Residue edits in a nanobody aimed at a bacterial N-acetyltransferase

The target is a RimJ/RimL family N-acetyltransferase from Cytophagales, an enzyme that transfers acetyl groups. The binder is a nanobody of 118 residues. All structures and all binding outcomes described here were computed, and none was measured. Residues are numbered sequentially along each chain, not by an antibody scheme.

Target sequence: MTVIKLRPYRREDAENLVRYANNPGVTRGVRDSFPSPYTSADAQVWIAQCLEEPAASRQLNRAITLADELIGGIGVIPNGDVFRYSAEVGYWLGEPFWGQGYASDALRQITALAFAQTDLHRLYAGVFAFNQASMRVLEKAGYHREAIHQSAVYKEGQFWDEHLFVKFRG

Starting nanobody: EVQLVESGGGLVQAGGSLRLSCAASGSTFYKYWTRWYRQAPGKQRELVASIYRYDFIAYVDSVKGRFTISRDNAENTLYLQMNSLKPEDTAVYYCWDSMYFFGAKSYWGQGTQVTVSS

This is the structural model for those sequences.
Amino acid sequence: MTVIKLRPYRREDAENLVRYANNPGVTRGVRDSFPSPYTSADAQVWIAQCLEEPAASRQLNRAITLADELIGGIGVIPNGDVFRYSAEVGYWLGEPFWGQGYASDALRQITALAFAQTDLHRLYAGVFAFNQASMRVLEKAGYHREAIHQSAVYKEGQFWDEHLFVKFRG
Amino acid sequence: EVQLVESGGGLVQAGGSLRLSCAASGSTFYKYWTRWYRQAPGKQRELVASIYRYDFIAYVDSVKGRFTISRDNAENTLYLQMNSLKPEDTAVYYCWDSMYFFGAKSYWGQGTQVTVSS
Repeated sequence: MTVIKLRPYRREDAENLVRYANNPGVTRGVRDSFPSPYTSADAQVWIAQCLEEPAASRQLNRAITLADELIGGIGVIPNGDVFRYSAEVGYWLGEPFWGQGYASDALRQITALAFAQTDLHRLYAGVFAFNQASMRVLEKAGYHREAIHQSAVYKEGQFWDEHLFVKFRG
Repeated sequence: EVQLVESGGGLVQAGGSLRLSCAASGSTFYKYWTRWYRQAPGKQRELVASIYRYDFIAYVDSVKGRFTISRDNAENTLYLQMNSLKPEDTAVYYCWDSMYFFGAKSYWGQGTQVTVSS
């Protein structure tokens, strides 16, 4: 049976990172700052940044893997100040691996890890309105829609709503 | 296009203070990852401090209690207040910005020299 596992990035992940992140289907569902095209230099910089991150930061960045091979990425980015118990969750998954429950499984794993290893209380993710698949992934991982931010996103020449999903500790 | 320009470096006696600034265009420092790095002669560039949205901040141990990272959203400027400077702090200081996680494009400034005399 094939089961995804989350692990820290390593330098050897760069080839698979480029292979799967350099895909228009993947980049459509993420912010414009996600590199497109996604190059070897982009992968090397990202992996180095993850390896440099201080352990005390509460930030979690993990490769999503099958049989130890990177197939996507998932992360938790804490906020500060009055929002210090909230964190943003984001993920992407290589197109060949969609529709197999891997993204929901990765979300369940990172959510459990975040609540086990940090003092975070609230995890949230914003999803572009056209990305119905990602909304289902979040629901399957136990997140619920909290808000709709009307016309918040500009992508592919038009405005889209952003759907905000949340999960609380406990 | 993101452009980062550092300033505020100079020569200072040990125990003194400097305030570095990094002005940005095409970026907002409150979004994701913003950092100060430094590079001493003959050494690898090293992380000094990080700041994220809503002032989530981390420092490396060698500067804790002496350095303070901050930003001014109205001026779109990142700061590094450096107190109790030591000769070991002598380096070129760089600001760095990334607008998204998962391998988002990142940008470096040109650097500003800090020299701490004994």

In the starting model, the nanobody's third loop (CDR3) lay across an apolar patch of the target. Binder F102 packed among target F34, G73, I74, G75, G90, Y91 and W92, and its backbone hydrogen-bonded to Y38. Its neighbor F101 packed on W46, G75, I77 and G90, while Y100 rested on R31, S33 and F34. The rim was more polar. Binder R35, in CDR1, formed salt bridges with target E52 and E53, and R53, in CDR2, formed one with E88. Also in CDR2, Y54 packed on N79, G80 and F83, and F56 on S57 and P78. Each round below changed one or more binder residues in the working design, the best version so far, and an edit was carried forward only if it improved the prediction.

The first round combined D55T in CDR2 with Y100S and F101H in CDR3. The triple variant was predicted to bind more weakly, so the working design stayed as it was. D55 had made only slight contact with target G80, but Y100 and F101 both had packing to lose, and the model found no reliable placement for the new side chains. A likely factor is the polar histidine facing the largely apolar surroundings of F101, though the three edits cannot be separated.

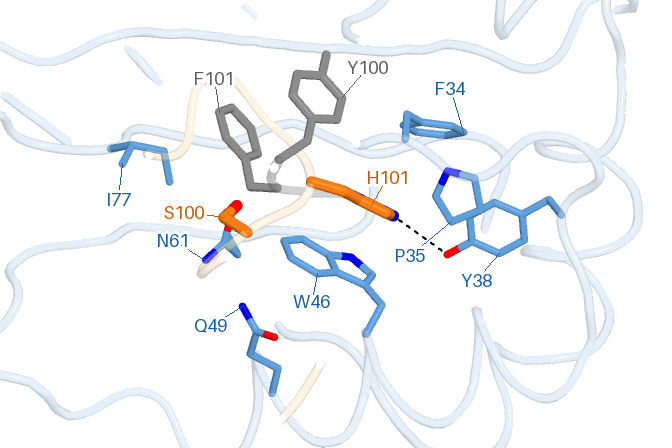
Close-up of Y100S and F101H, with the old side chains gray, the new ones orange and target residues F34, P35, Y38, W46, Q49, N61 and I77 blue. Here and below, any dashes link polar atoms that lie close in one sampled model; the text goes by what most predictions agree on, which may be fewer bonds.

The second round made a single edit near the end of CDR3, A104G. Its predicted binding was about the same, and the edit was not kept. A104 had packed on target S33. Glycine gives up only a methyl group, which may be why little changed, but the variant's contacts could not be modelled reliably enough to check.

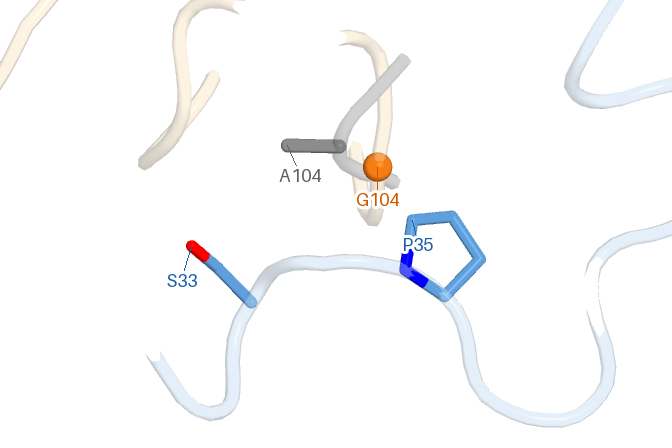
Close-up of A104G beside target residues S33 and P35.

Next came F102N, at the center of the apolar patch. This variant was predicted to bind more weakly and was set aside. The phenylalanine had touched seven target residues, three of them aromatic. Asparagine is smaller and polar, so it probably cannot replace that packing, and no dependable arrangement emerged for it.

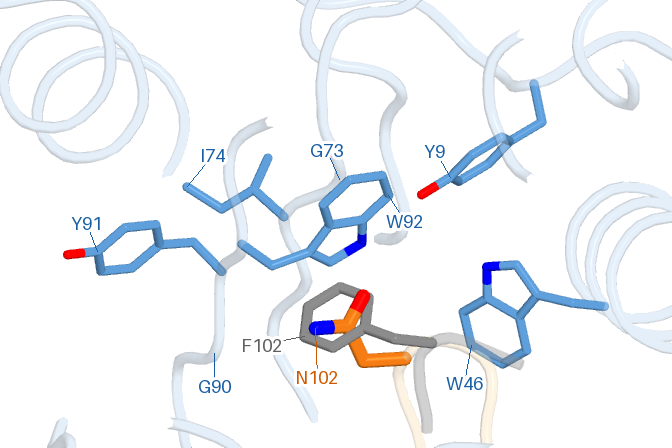
Close-up of F102N with target residues Y9, W46, G73, I74, G90, Y91 and W92.

The fourth round joined W33Y in CDR1, Y52L in CDR2 and F102I in CDR3. The prediction was again weaker binding, and the working design did not change. W33 had packed on target W46 and Q59, and Y52 had hydrogen-bonded to Q59, a bond leucine's side chain cannot make. Isoleucine at 102 is apolar but has no aromatic ring to set against F34, Y91 and W92, which may have contributed. The interface was not modelled with confidence, and the shares of the three edits remain unknown.

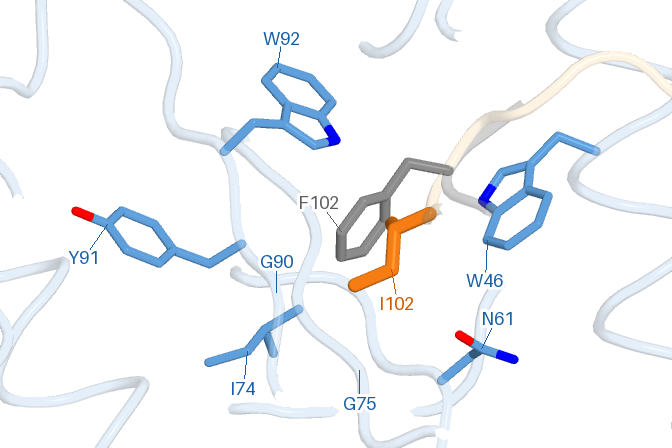
Close-up of F102I with target residues W46, N61, I74, G75, G90, Y91 and W92.

Y54F, in CDR2, was tested alone. It was predicted to bind about as well as the working design, which was kept. The new ring held the same packing on target N79, G80 and F83, although the backbone hydrogen bonds to G80 and D81 no longer appeared. The edit removes only a hydroxyl, and that group had no evident partner on the target.

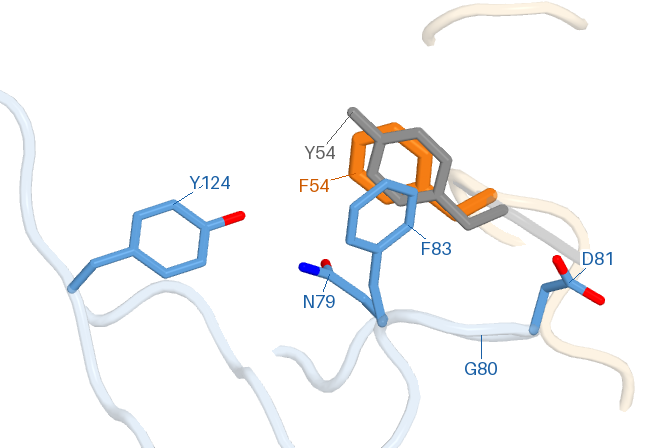
Close-up of Y54F with target residues N79, G80, D81, F83 and Y124.

The sixth round paired R53L in CDR2 with F101Y in CDR3. The pair was predicted to bind more weakly and was dropped. R53 had formed a salt bridge with target E88, despite lying near the like-charged R31. Leucine carries no charge to answer E88, a plausible cause of the loss, but tyrosine's added hydroxyl at 101 may also have mattered. Neither new side chain was placed reliably.

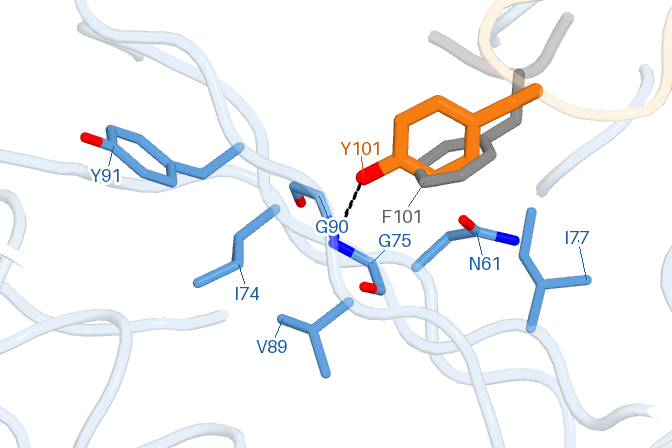
Close-up of F101Y with target residues N61, I74, G75, I77, V89, G90 and Y91.

Position 101 was then changed by itself, to methionine: F101M. This variant was predicted to bind more tightly, and it became the working design. M101 kept the packing on target W46, G75 and I77, losing only G90, while Y37 in the framework gained packing on E52. Methionine is apolar like phenylalanine but more flexible, which may help it settle against this surface.

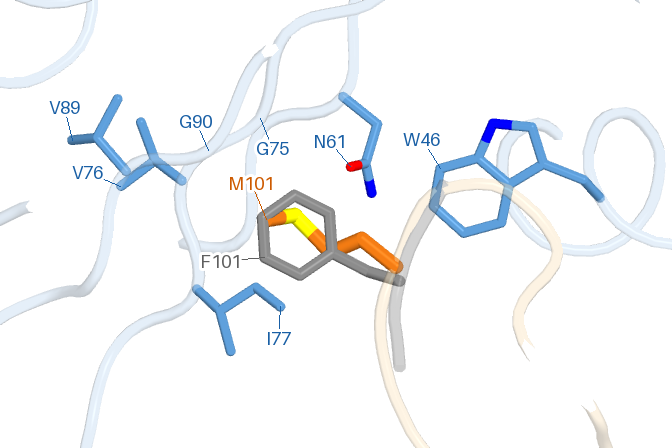
Close-up of F101M with target residues W46, N61, G75, V76, I77, V89 and G90.

The next round took two edits together, Y54N in CDR2 and M101P in CDR3. Predicted binding was about the same, so neither was kept. N54 exchanged the tyrosine's packing on G80 and F83 for a hydrogen bond to the backbone of target S57 and packing on P78 and N79. P101 still touched W46 and I77 but not G75. Elsewhere, Y52, R53 and F56 each gained a packing contact, while R35 lost its salt bridge with E53 and Y32 its packing on R31. Gains and losses may simply have offset each other.

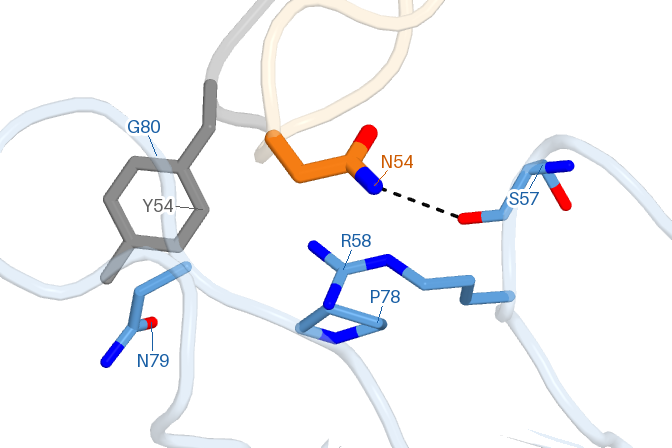
Close-up of Y54N, with the old binder laid onto the new pose and target residues S57, R58, P78, N79 and G80 drawn.

S98Q, in CDR3, followed. It too was predicted to bind about equally well, and the working design stood. S98 had no steady contact with the target, whereas Q98 hydrogen-bonded to target Q49. F56 meanwhile lost its packing on R58. The new bond may largely have replaced bonds to water, which would bring little net benefit.

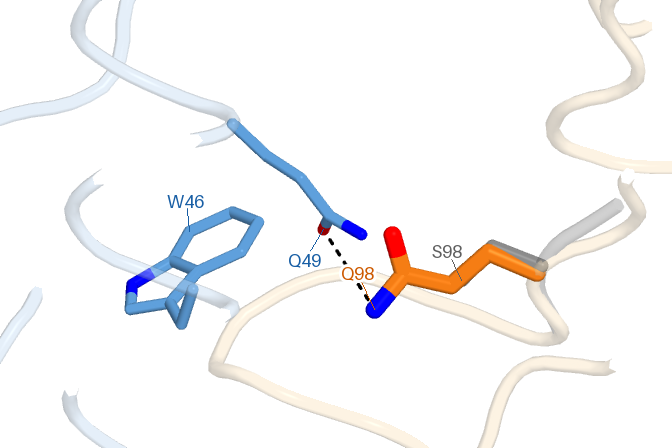
Close-up of S98Q with target residues W46 and Q49.

The tenth round tried Y54N without any partner. It was predicted to bind far more tightly and became the working design. As before, N54 hydrogen-bonded to the backbone of S57 and packed on P78 and N79. Binder Y32 also moved away from target R31, now packing on W46 and Q59 and hydrogen-bonding to N61. A small polar side chain thus seems to suit this spot better than a large ring. Since the same edit brought no gain alongside M101P, the proline probably cancelled its benefit.

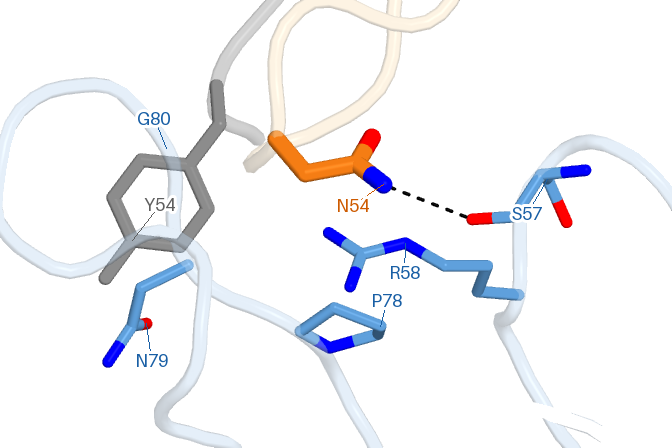
Close-up of Y54N, tested alone, with the old binder laid onto the new pose and target residues S57, R58, P78, N79 and G80 drawn.

Three edits came next: W33A in CDR1, with M99Q and Y100G in CDR3. The combination was predicted to bind more tightly, and all three were carried forward. On paper they gave contacts away. W33 had packed on target Q49 and E53, M99 on S33, and Y100 on R31, I77 and E88 with a hydrogen bond to E88, yet their replacements made slight contact or none. In return, Y32 hydrogen-bonded to E53 and R53 to Y124. Removing bulk may have given those two residues room, but the contacts do not prove it, nor do they show which edit helped.

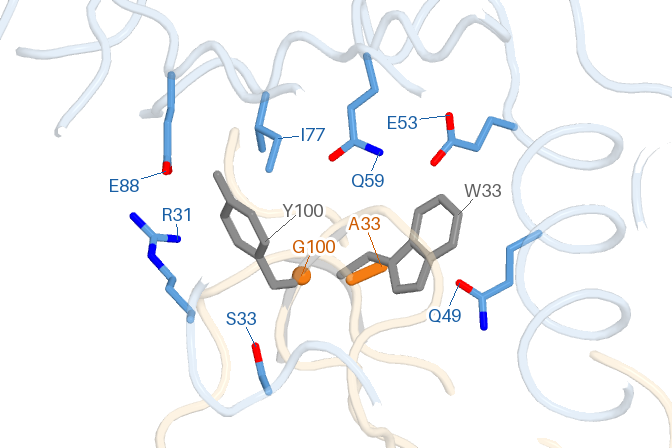
Close-up of W33A and Y100G with target residues R31, S33, Q49, E53, Q59, I77 and E88.

The following round joined R35L in CDR1 with G103V in CDR3. It was predicted to bind more weakly, and both edits were discarded. L35 packed on target Q49 and V103 on S33, F34 and P35, so both positions gained packing. However, Y32 lost its contacts with Q59, and Y52 its packing on P54. Leucine also removes a positive charge from beside E52, which may have cost more than the packing returned.

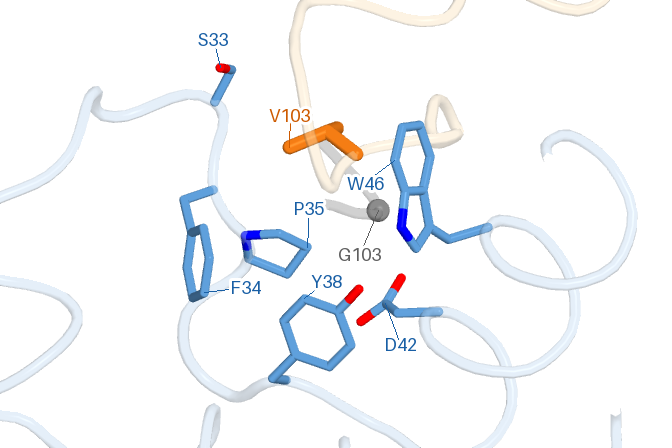
Close-up of G103V with target residues S33, F34, P35, Y38, D42 and W46.

R53I and F56L, both in CDR2, were then made together. The pair was predicted to bind far more weakly, and the working design was retained. R53 had bridged to target E88, hydrogen-bonded to N79 and Y124, and packed on I77; I53 only grazed its surroundings. L56 kept A56 and S57 but lost P54. The missing charge opposite E88 is the likeliest main cause, though F56L may have added to it.

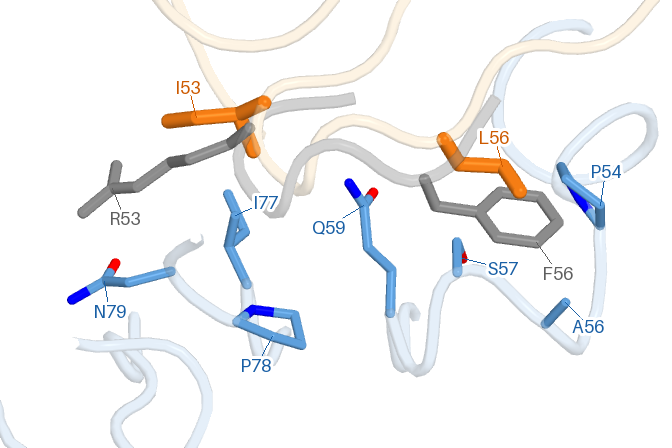
Close-up of R53I and F56L with target residues P54, A56, S57, Q59, I77, P78 and N79.

G100L returned to CDR3 as a single edit. It was predicted to bind more weakly and was not kept. The glycine had scarcely met target W46, while L100 packed on R31. An apolar side chain gains little beside a charged arginine, and the hydrogen bonds from Y32 to Q59 and from R53 to Y124 disappeared.

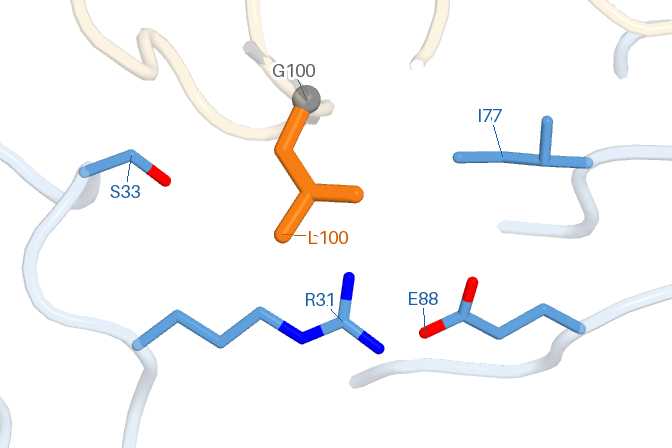
Close-up of G100L with target residues R31, S33, I77 and E88.

S98A was the next edit, also in CDR3. Predicted binding was essentially unchanged, and S98 stayed. Both serine and alanine made only slight contact with target Q49, so the lost hydroxyl had probably been doing little.

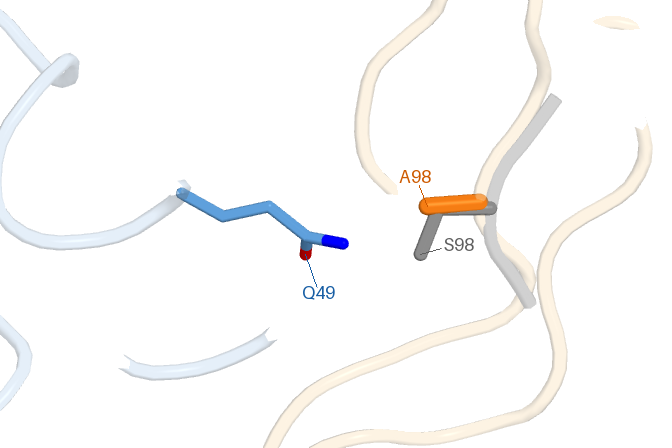
Close-up of S98A beside target residue Q49.

Another round combined F56L in CDR2 with S98H in CDR3. This pair was predicted to bind more weakly and was rejected. L56 still packed on target P54, A56 and S57, and H98 gained packing on W46 and Q49. Against that, Y52 lost its packing on Q59 and N54 its packing on N79. Leucine's lack of an aromatic ring may matter, but the contacts do not settle which edit did the harm.

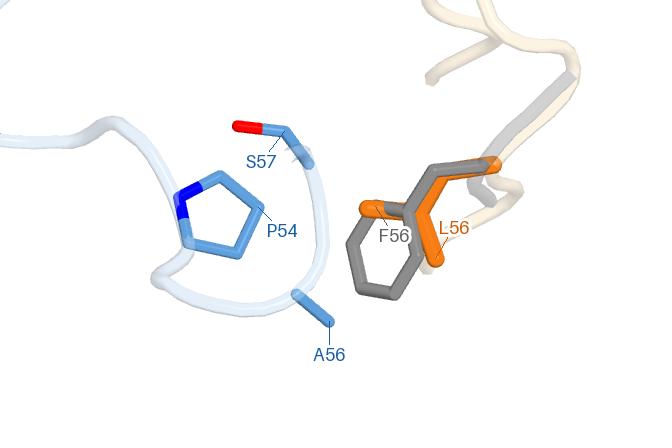
Close-up of F56L with target residues P54, A56 and S57.

Y32L in CDR1 was then paired with G100P in CDR3. The prediction was weaker binding, and the working design remained in place. Y32 had packed on target W46, Q59 and I77 and hydrogen-bonded to E53, Q59 and N61; L32 had no steady contact at all. P100 packed on I77, and its backbone hydrogen-bonded to N61. That probably did not make up for losing a side chain that could both pack and hydrogen-bond, although the proline may have done harm of its own.

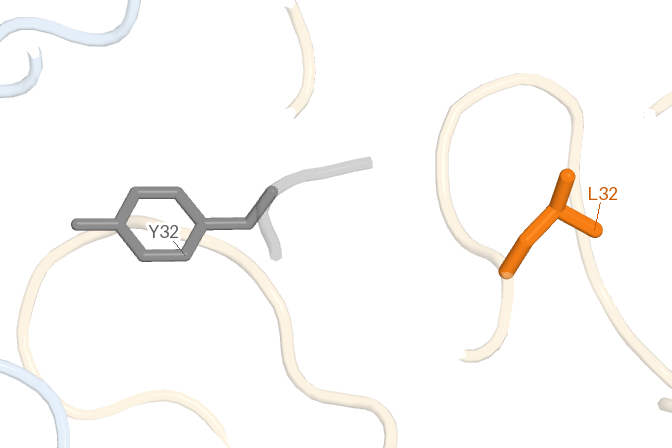
Close-up of Y32L, with the old binder laid onto the new pose; no target residue is close enough to be drawn.

The eighteenth round changed two CDR1 residues, K31G and R35K. The variant was predicted to bind more tightly, and both edits were adopted. Neither K31 nor G31 touched the target steadily. R35 had made only slight contact with target Q49 and E52, whereas K35 hydrogen-bonded to Q49 and formed a salt bridge with E52. Y37 also gained a hydrogen bond to Q49, while Y32 gave up its contacts with Q59. The regained charge pairing is a reasonable explanation, but K31G was never tested apart from it.

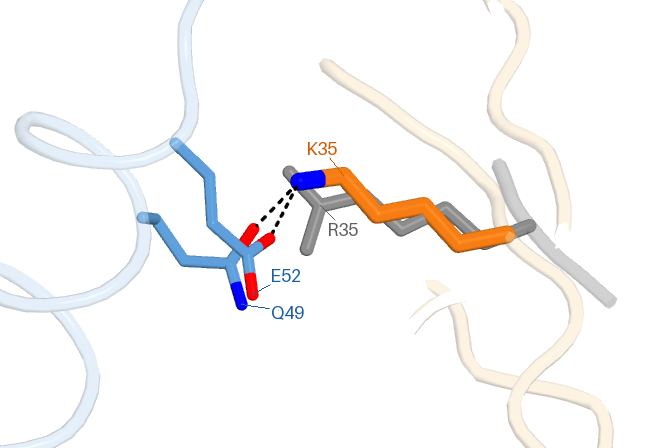
Close-up of R35K with target residues Q49 and E52.

That variant was the best of the series. It carries K31G, W33A, R35K, Y54N, M99Q, Y100G and F101M, and it was predicted to bind far more tightly than the starting nanobody, with an interface modelled confidently.

Final nanobody: EVQLVESGGGLVQAGGSLRLSCAASGSTFYGYATKWYRQAPGKQRELVASIYRNDFIAYVDSVKGRFTISRDNAENTLYLQMNSLKPEDTAVYYCWDSQGMFGAKSYWGQGTQVTVSS

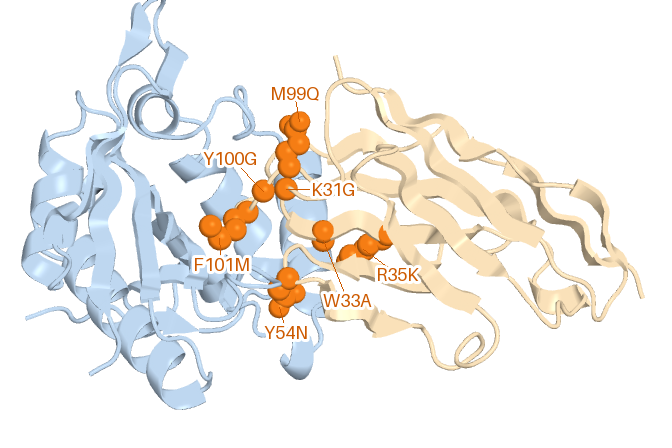
The whole final complex, with the target pale blue, the binder pale orange and the side chains that differ from the start shown as orange spheres.

For this target, the predictions favor an apolar center with a polar, charge-matched rim. At the center, position 102 calls for phenylalanine, set among F34, W46, I74, Y91 and W92: asparagine alone was predicted to be worse, and isoleucine appeared only in a weaker combination. Position 101 favors methionine against W46, G75 and I77. Histidine and tyrosine there came only in weaker combinations, and proline seemed to cancel a gain made elsewhere.

On the rim, position 53 should keep arginine to meet E88, since both variants that replaced it with an apolar residue were predicted to bind more weakly. Position 35 appears to want a positive charge near E52, with lysine the better choice so far, though its evidence comes from paired edits. Position 54 favors a small polar asparagine that can reach the backbone of S57, the clearest single gain. Tyrosine at 32 packs on W46 and I77 while hydrogen-bonding to E53 and N61, and leucine looks like a poor substitute. Phenylalanine at 56 is worth keeping, though leucine was never tried there alone.

Other positions reward restraint. Glycine at 100 is favored over leucine, and bulk at 33 seems unnecessary, although alanine there was tested only with other edits. Positions 98 and 104 tolerated small changes without clear benefit. The main things to avoid are polar side chains in the apolar center, the loss of positive charge opposite E88 and E52, and added bulk at position 100. More contacts did not always mean tighter predicted binding, so a new contact is best weighed against those it displaces.